# Mutational series of a minibinder against a Bacilli VOC domain-containing protein

The target is a VOC domain-containing protein from Bacilli.

Target sequence: MKTPIVNRMNTIFVHVADLEKSAGWYCKLLGQKVTEPVENPVYNVKMNGATGLTLDAGPYGERERPQAGLYPLFNLHTEDIQEAYSWMESEDFAVDPEITRFDDFSFFNVKDPDGHIIMICTG

Starting binder sequence: HLRKLKTERKERPPILNPDYYQDVVIDTYVDDDGNLWGDVVITYHRVDGSGEPEEARFFRKAR

Modelled complex:
Amino acid sequence: MKTPIVNRMNTIFVHVADLEKSAGWYCKLLGQKVTEPVENPVYNVKMNGATGLTLDAGPYGERERPQAGLYPLFNLHTEDIQEAYSWMESEDFAVDPEITRFDDFSFFNVKDPDGHIIMICTG
Amino acid sequence: HLRKLKTERKERPPILNPDYYQDVVIDTYVDDDGNLWGDVVITYHRVDGSGEPEEARFFRKAR
């Protein structure tokens, strides 16, 4: 069945309380320099794929956020789960106490400044 | 057409939220082209035993 909707996700919006803090956090996670100025309502994180990541603080930077700390909001890929974990731990990211390892899938979660859970995984 | 190859389970791998523990189950499938797929189920349980367990589930290509 064909629809007029293209099967491609354009943008993931992440609601954040403090745009400058979150822009710094996501740019550090992804190895990017923060692009100045960082001003409400949004910051567009540069992504290599077709799907963008936009941090949205709104005009005042206050957002009611979902039940944080339990469900991953989305995942990001790594080719080396141990290298990713060690680096993130050394940079004081709030990561799981250990990597969860399976034969063809390994992962750990990280908490962003607002408590959003992001999964870092192989595969 | 998917055919199940194996099931893997890890009990209580630690998570950031100290009020919960998780159990992770992965079913691995193979399709007609030989690609591997993982059906990942994460079940969250409160450490104090209250409430019902909660699930996050996703399906992914492994290889």
């Amino acid at each position: 069945m064909k629809t007029p909707i293209v099967n491609r996700m354009n943008t993931i919006f992440v609601h954040v309380a403090d745009l400058e803090k979150s822009a710094g956090w996501y740019c550090k996670l992804l190895g990017q320099k923060v692009t100045e100025p960082v001003e409400n309502p949004v910051y567009n994180v540069k992504m290599n794929g077709a799907t963008g990541l936009t941090l949205d603080a709104g005009p005042y930077g206050e957002r009611e956020r979902p039940q944080a700390g339990l469900y991953p909001l989305f995942n990001l890929h790594t080719e080396d789960i141990q290298e990713a974990y060690s680096w993130m731990e050394s940079e004081d990211f709030a990561v799981d106490p250990e990597i969860t390892r399976f034969d063809d899938f390994s992962f750990f979660n990280v908490k962003d400044p607002d408590g959003h859970i992001i999964m870092i995984c192989t595969g | 057409h998917l055919r199940k190859l194996k099931t893997e389970r890890k009990e209580r791998p630690p998570i950031l939220n100290p009020d919960y523990y998780q159990d992770v189950v992965i079913d691995t499938y193979v399709d007609d082209d030989g690609n591997l797929w993982g059906d990942v189920v994460i079940t969250y349980h409160r450490v104090d035993g209250s409430g019902e367990p909660e699930e996050a589930r996703f399906f992914r290509k492994a290889r």

All structures and outcomes below are computed, not measured experimentally.

## 1. I to K at position 15

The starting binder is the first template, the design that each candidate is made from and compared with. Its loop residue I15 only grazes target D96 and P97. Mutation to K is predicted to weaken binding. The candidate cannot be placed reliably on the target, so contacts offer no explanation.

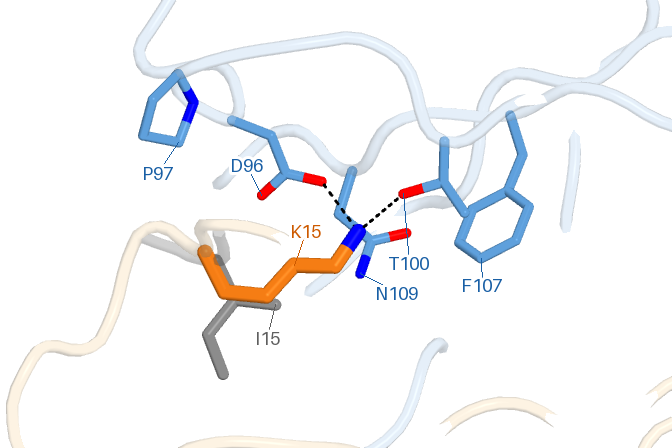
I to K at position 15 near target D96, P97 and T100, with the old side chain gray, the new one orange and target residues blue. Throughout, dashed lines are the polar contacts of just the one model drawn; some don't hold up in repeat predictions, and the text doesn't count them.

## 2. A to F at position 56

Binder A56, in strand 4, rests against target Y71. For predicted binding, mutation to F is beneficial, and this candidate becomes the template. F56 reaches both target Y71 and P72, probably covering nonpolar surface that a methyl group leaves exposed. Contacts also rearrange around binder positions 12 to 14.

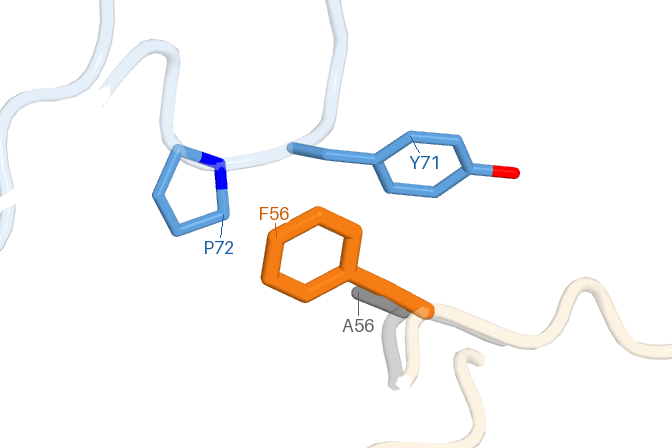
A to F at position 56, with target Y71 and P72.

## 3. K to L at position 10

In strand 1, binder K10 lies against target R101 and F102 and hydrogen-bonds to the R101 backbone. The L variant is expected to bind about as well as the template, which is retained. L10 keeps only the F102 contact, suggesting that the hydrogen bond is dispensable or offset by shifts in the nearby binder loop.

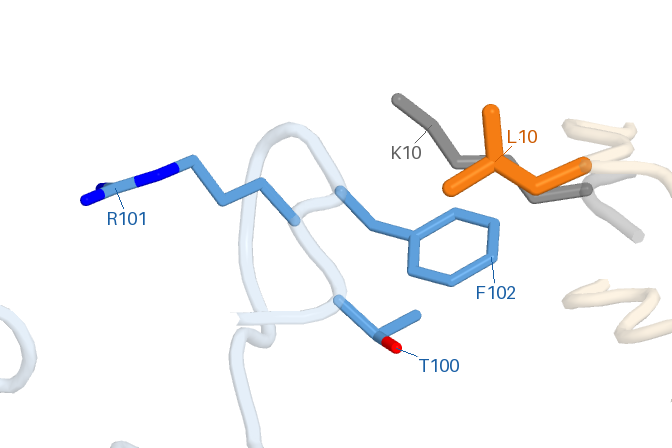
K to L at position 10, with target T100, R101 and F102.

## 4. E to D at position 54

Binder E54, in strand 4, touches target Y71 and hydrogen-bonds to it. With D here, modelled association is on par with the template, which stays. The shorter acid still touches Y71 but loses the hydrogen bond, which apparently contributes little.

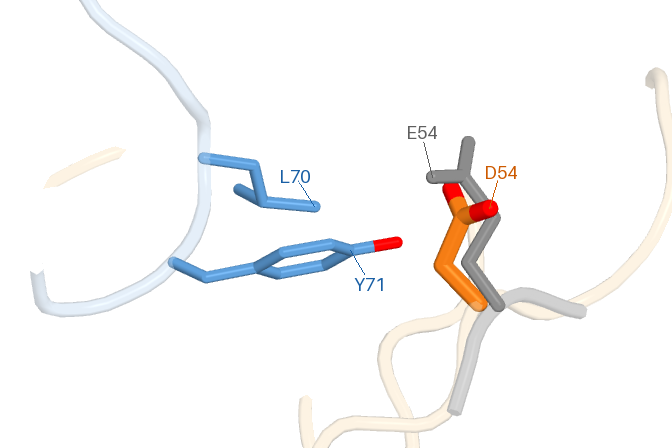
E to D at position 54, with target L70 and Y71.

## 5. L to G at position 16

Binder loop residue L16 nestles among target V95, N109, V110 and I117, and its backbone hydrogen-bonds to target K111. Mutation to G is predicted to weaken binding and is not kept. No reliable bound arrangement emerges; removing the side chain plausibly empties this site and loosens the loop.

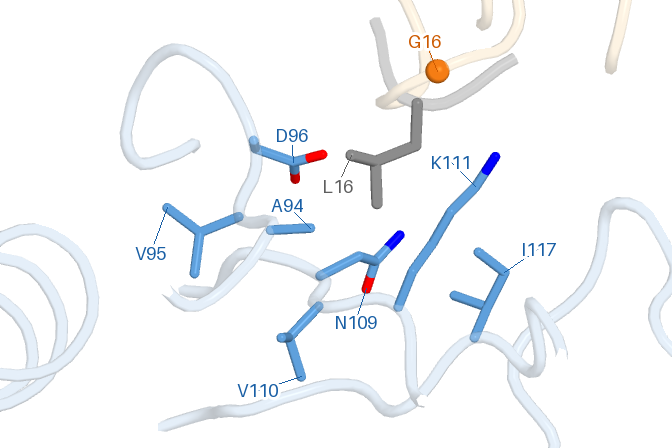
L to G at position 16, with target V95, N109, V110, K111 and I117.

## 6. F to Y at position 56

The template's F56 covers target Y71 and P72. Mutation to Y is harmful to computed binding, so F remains. Y56 keeps the Y71 contact but loses P72, perhaps because accommodating the polar hydroxyl displaces the ring.

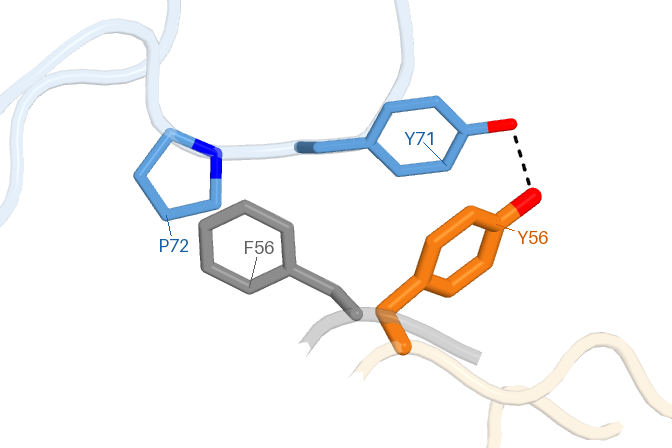
F to Y at position 56, with target Y71 and P72.

## 7. P to V at position 13

Binder loop residue P13 only brushes target E98. The V variant is predicted to bind far better and becomes the template. V13 now sits against target E98, binder P14 meets target P97 and E98, and binder L16 reaches target A94, although binder K10 loses target R101. Lifting proline's backbone constraint may let the whole loop settle onto the target.

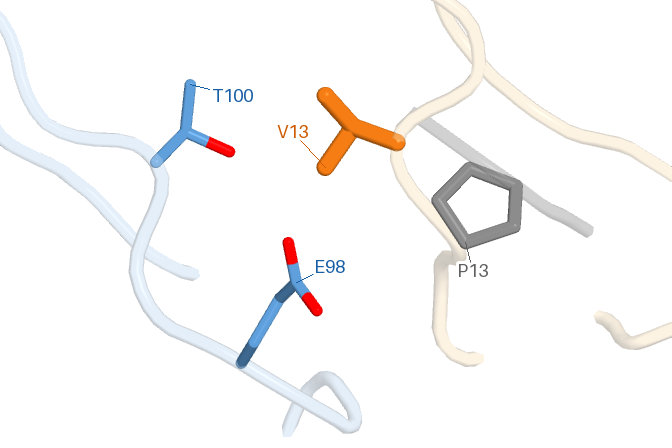
P to V at position 13, with target E98 and T100.

## 8. V to L at position 13 and I to L at position 26

Binder V13 contacts target E98, while I26, in binder strand 2, contacts target F102 and F105. With L at both positions, predicted association matches the template, and neither mutation is kept. L13 moves to target T100, and L26 retains both aromatic partners. Both sites seem to accept another aliphatic shape, though opposing effects could cancel.

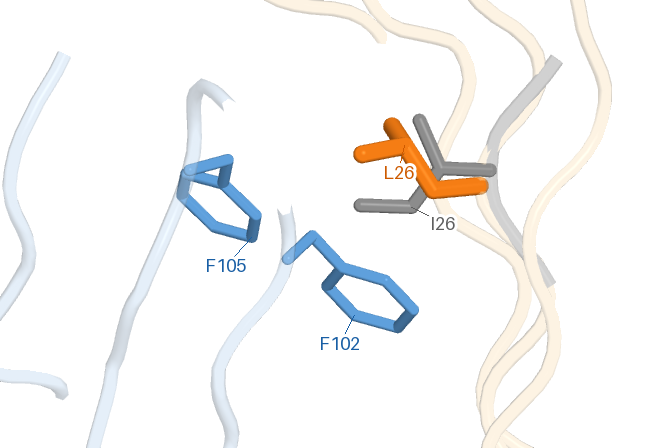
I to L at position 26, with target F102 and F105.

## 9. Q to W at position 22

Binder Q22, in strand 2, hydrogen-bonds to target T100. Mutation to W is predicted to weaken binding, and the template stands. W22 trades that bond for contact with target F107 and N109, while binder V13 loses target E98. The bulky indole may disturb the seating of the binder loop.

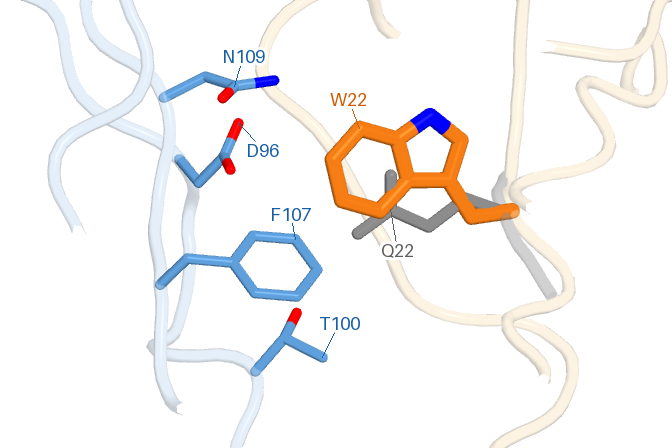
Q to W at position 22, with target T100, F107 and N109.

## 10. Y to W at position 44

In strand 3, binder Y44 leans on target L70 and hydrogen-bonds to its backbone. Mutation to W is inconsequential for modelled binding and is not adopted. W44 spans target L70, Y71 and P72, but the wider coverage may merely offset the lost hydrogen bonds, here and between binder Q22 and target T100.

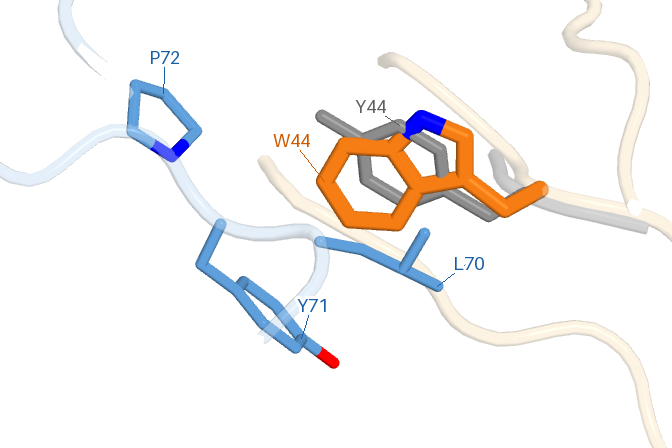
Y to W at position 44, with target L70, Y71 and P72.

## 11. R to K at position 63

The template's last residue, R63 in strand 4, makes no lasting target contact. The K variant is expected to bind about the same, so R stays. K63 is equally unengaged, consistent with a charge-preserving exchange at the periphery.

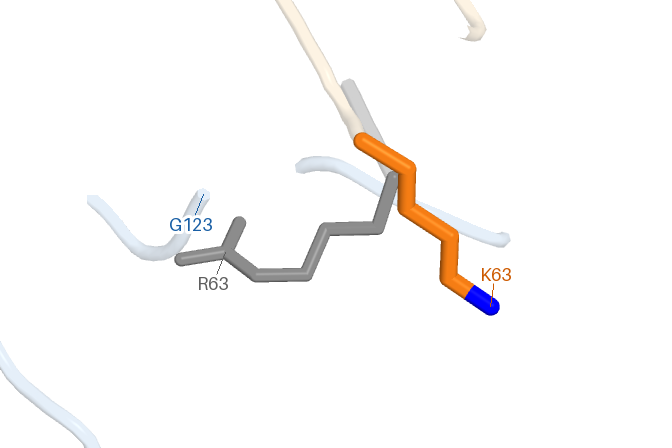
R to K at position 63, with target G123.

## 12. L to F at position 16

Binder L16 now sits among target A94, V95, N109 and V110, its backbone hydrogen-bonded to target D96. With F here, computed association is disfavored relative to the template, which keeps L. F16 preserves the hydrogen bond and the V95 contact but exchanges the others for target D96, K111 and I117. The flat, larger ring probably fits the leucine site poorly.

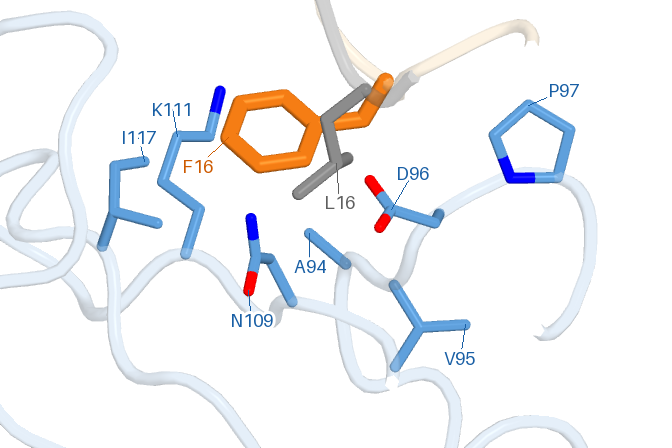
L to F at position 16, with target A94, V95, D96, K111 and I117.

## 13. V to I at position 40

Binder V40, in strand 3, abuts target F105. Mutation to I is predicted to leave binding unchanged and is not carried forward. I40 meets the same ring and finds no new partner, suggesting that V already suffices.

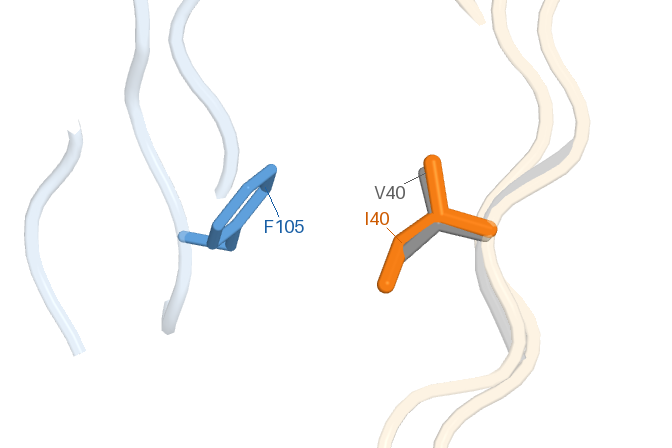
V to I at position 40, with target F105.

## 14. N to D at position 17 and E to F at position 52

Binder loop residues N17 and E52 have no persistent target partners. Mutating them to D and F, respectively, makes no clear difference to predicted binding, and the template stays. D17 only skims target L70 and F52 remains unengaged, which probably explains the indifference.

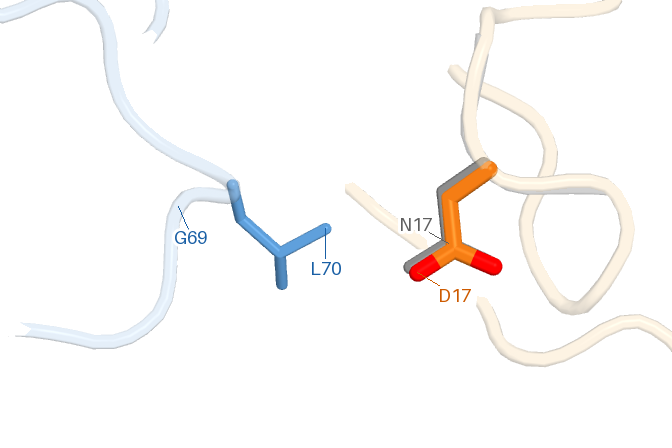
N to D at position 17, with target G69 and L70.

## 15. Y to Q at position 20

Binder Y20, in strand 2, lies against target L70. The Q variant is expected to bind worse and is set aside. Q20 holds no stable contact, and binder Y44 also stops packing against L70. The two rings may cooperate to cover this hydrophobic side chain, a role ill suited to an amide.

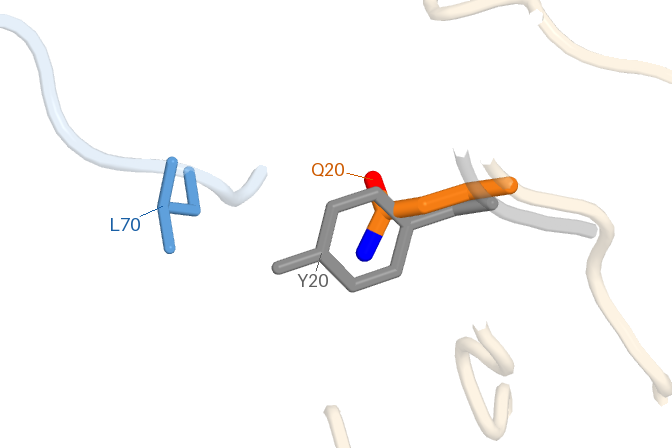
Y to Q at position 20, with target L70.

## 16. I to D at position 15

Binder I15 lightly touches target L70, D96 and P97. With D here, modelled association is less favorable, so the template keeps I. D15 places negative charge near target D96, and binder V13 and L16 lose target E98 and A94, respectively. Repulsion may contribute, but since K also fares worse, loss of a nonpolar side chain that supports the loop is a likelier shared cause.

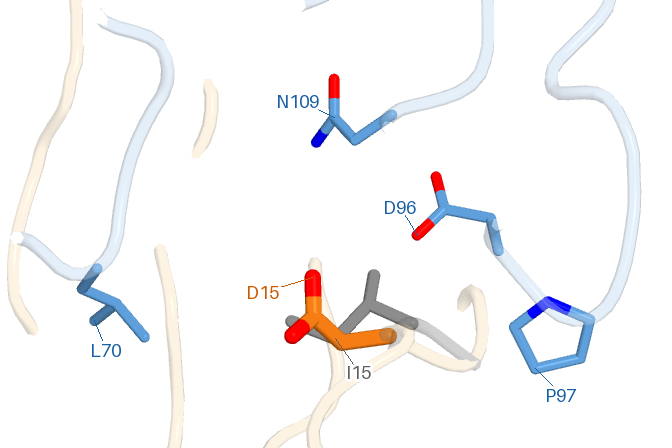
I to D at position 15, with target L70, D96 and P97.

## 17. Y to W at position 44 and F to I at position 58

Binder Y44 engages target L70, and F58, in binder strand 4, bridges target F105 and M119. Together, W44 and I58 are predicted to leave binding unchanged, and neither is kept. W44 again spans target L70 to P72, while I58 touches only M119. Since W44 alone is also neutral, the ring at position 58 appears nonessential in this setting.

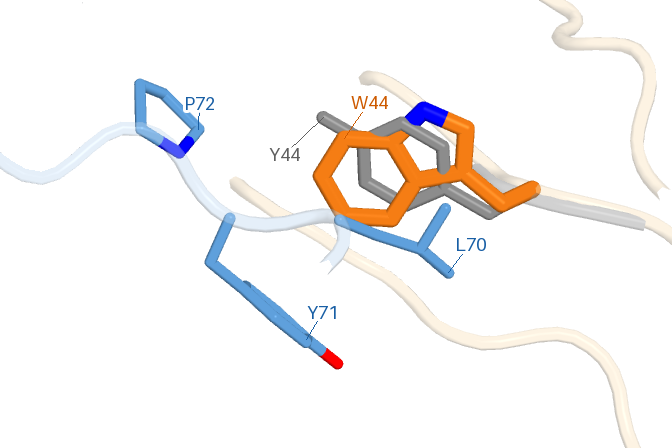
Y to W at position 44, shown beside target L70, Y71 and P72.

## 18. L to I at position 5 and R to I at position 60

Binder L5, in strand 1, has no regular target partner, whereas R60, in binder strand 4, rests on target F105 and G123. Mutating both to I benefits predicted binding, and this candidate becomes the template. I5 stays unengaged, I60 keeps both partners, and binder L36 and A62 gain contact with target D104. A compact nonpolar residue at position 60 may let the sheet approach more closely, but neither mutation is tested alone.

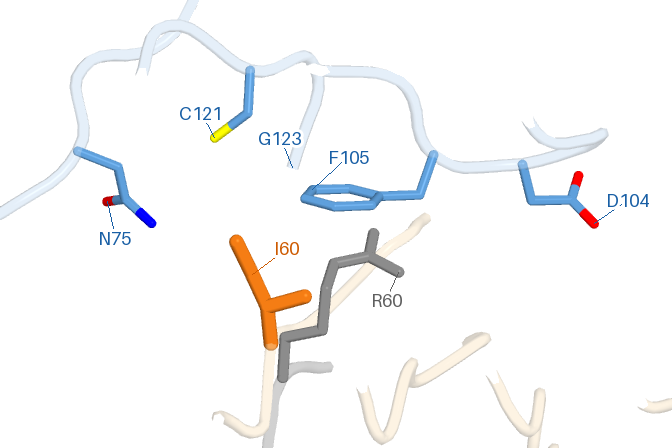
R to I at position 60, with target D104, F105 and G123.

## 19. H to Y at position 45

Binder H45, in strand 3, makes no sustained target contact. The Y variant is expected to bind about the same, and the template is retained. Y45 is likewise out of reach, which probably accounts for the result.

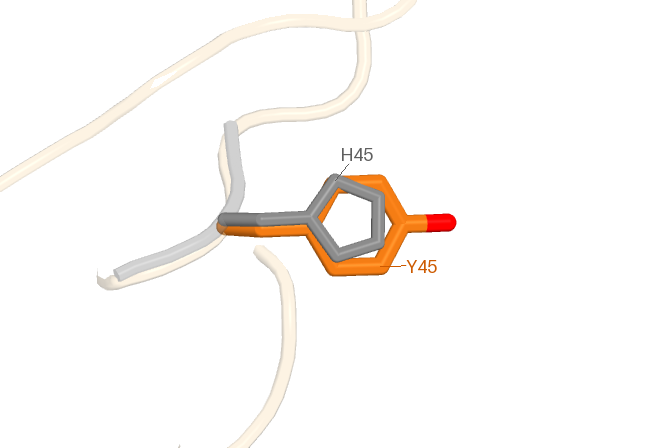
H to Y at position 45, with no target residue close enough to be drawn.

## Final design and what the predictions favor

The best design is candidate 18, predicted to bind far better than the starting binder. It carries L to I at position 5, P to V at position 13, A to F at position 56 and R to I at position 60.

Final binder sequence: HLRKIKTERKERVPILNPDYYQDVVIDTYVDDDGNLWGDVVITYHRVDGSGEPEEFRFFIKAR

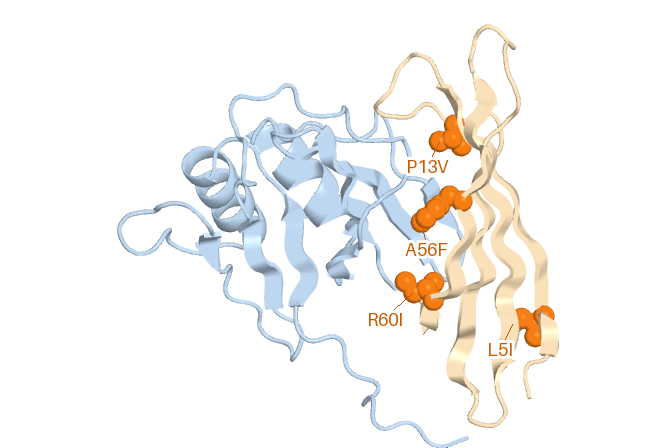
The final complex, with the target pale blue, the binder pale orange and side chains that differ from the start as orange spheres.

The predictions favor a largely hydrophobic sheet face beside a well-seated loop. In the binder loop, they favor V over P at position 13, nonpolar I at 15, and L at 16 to fit among target A94, V95, N109 and V110. The target's L70 to P72 loop is best served by aromatic binder residues: Y at 20, Y or W at 44, and F at 56. Target F102, F105 and M119 are covered by nonpolar side chains at binder positions 26, 40, 58 and 60, with some latitude in shape, although I60 is supported only together with I5.

The predictions disfavor charge at binder position 15, G or F at 16, Q at 20, bulky W at 22, and a ring hydroxyl at 56.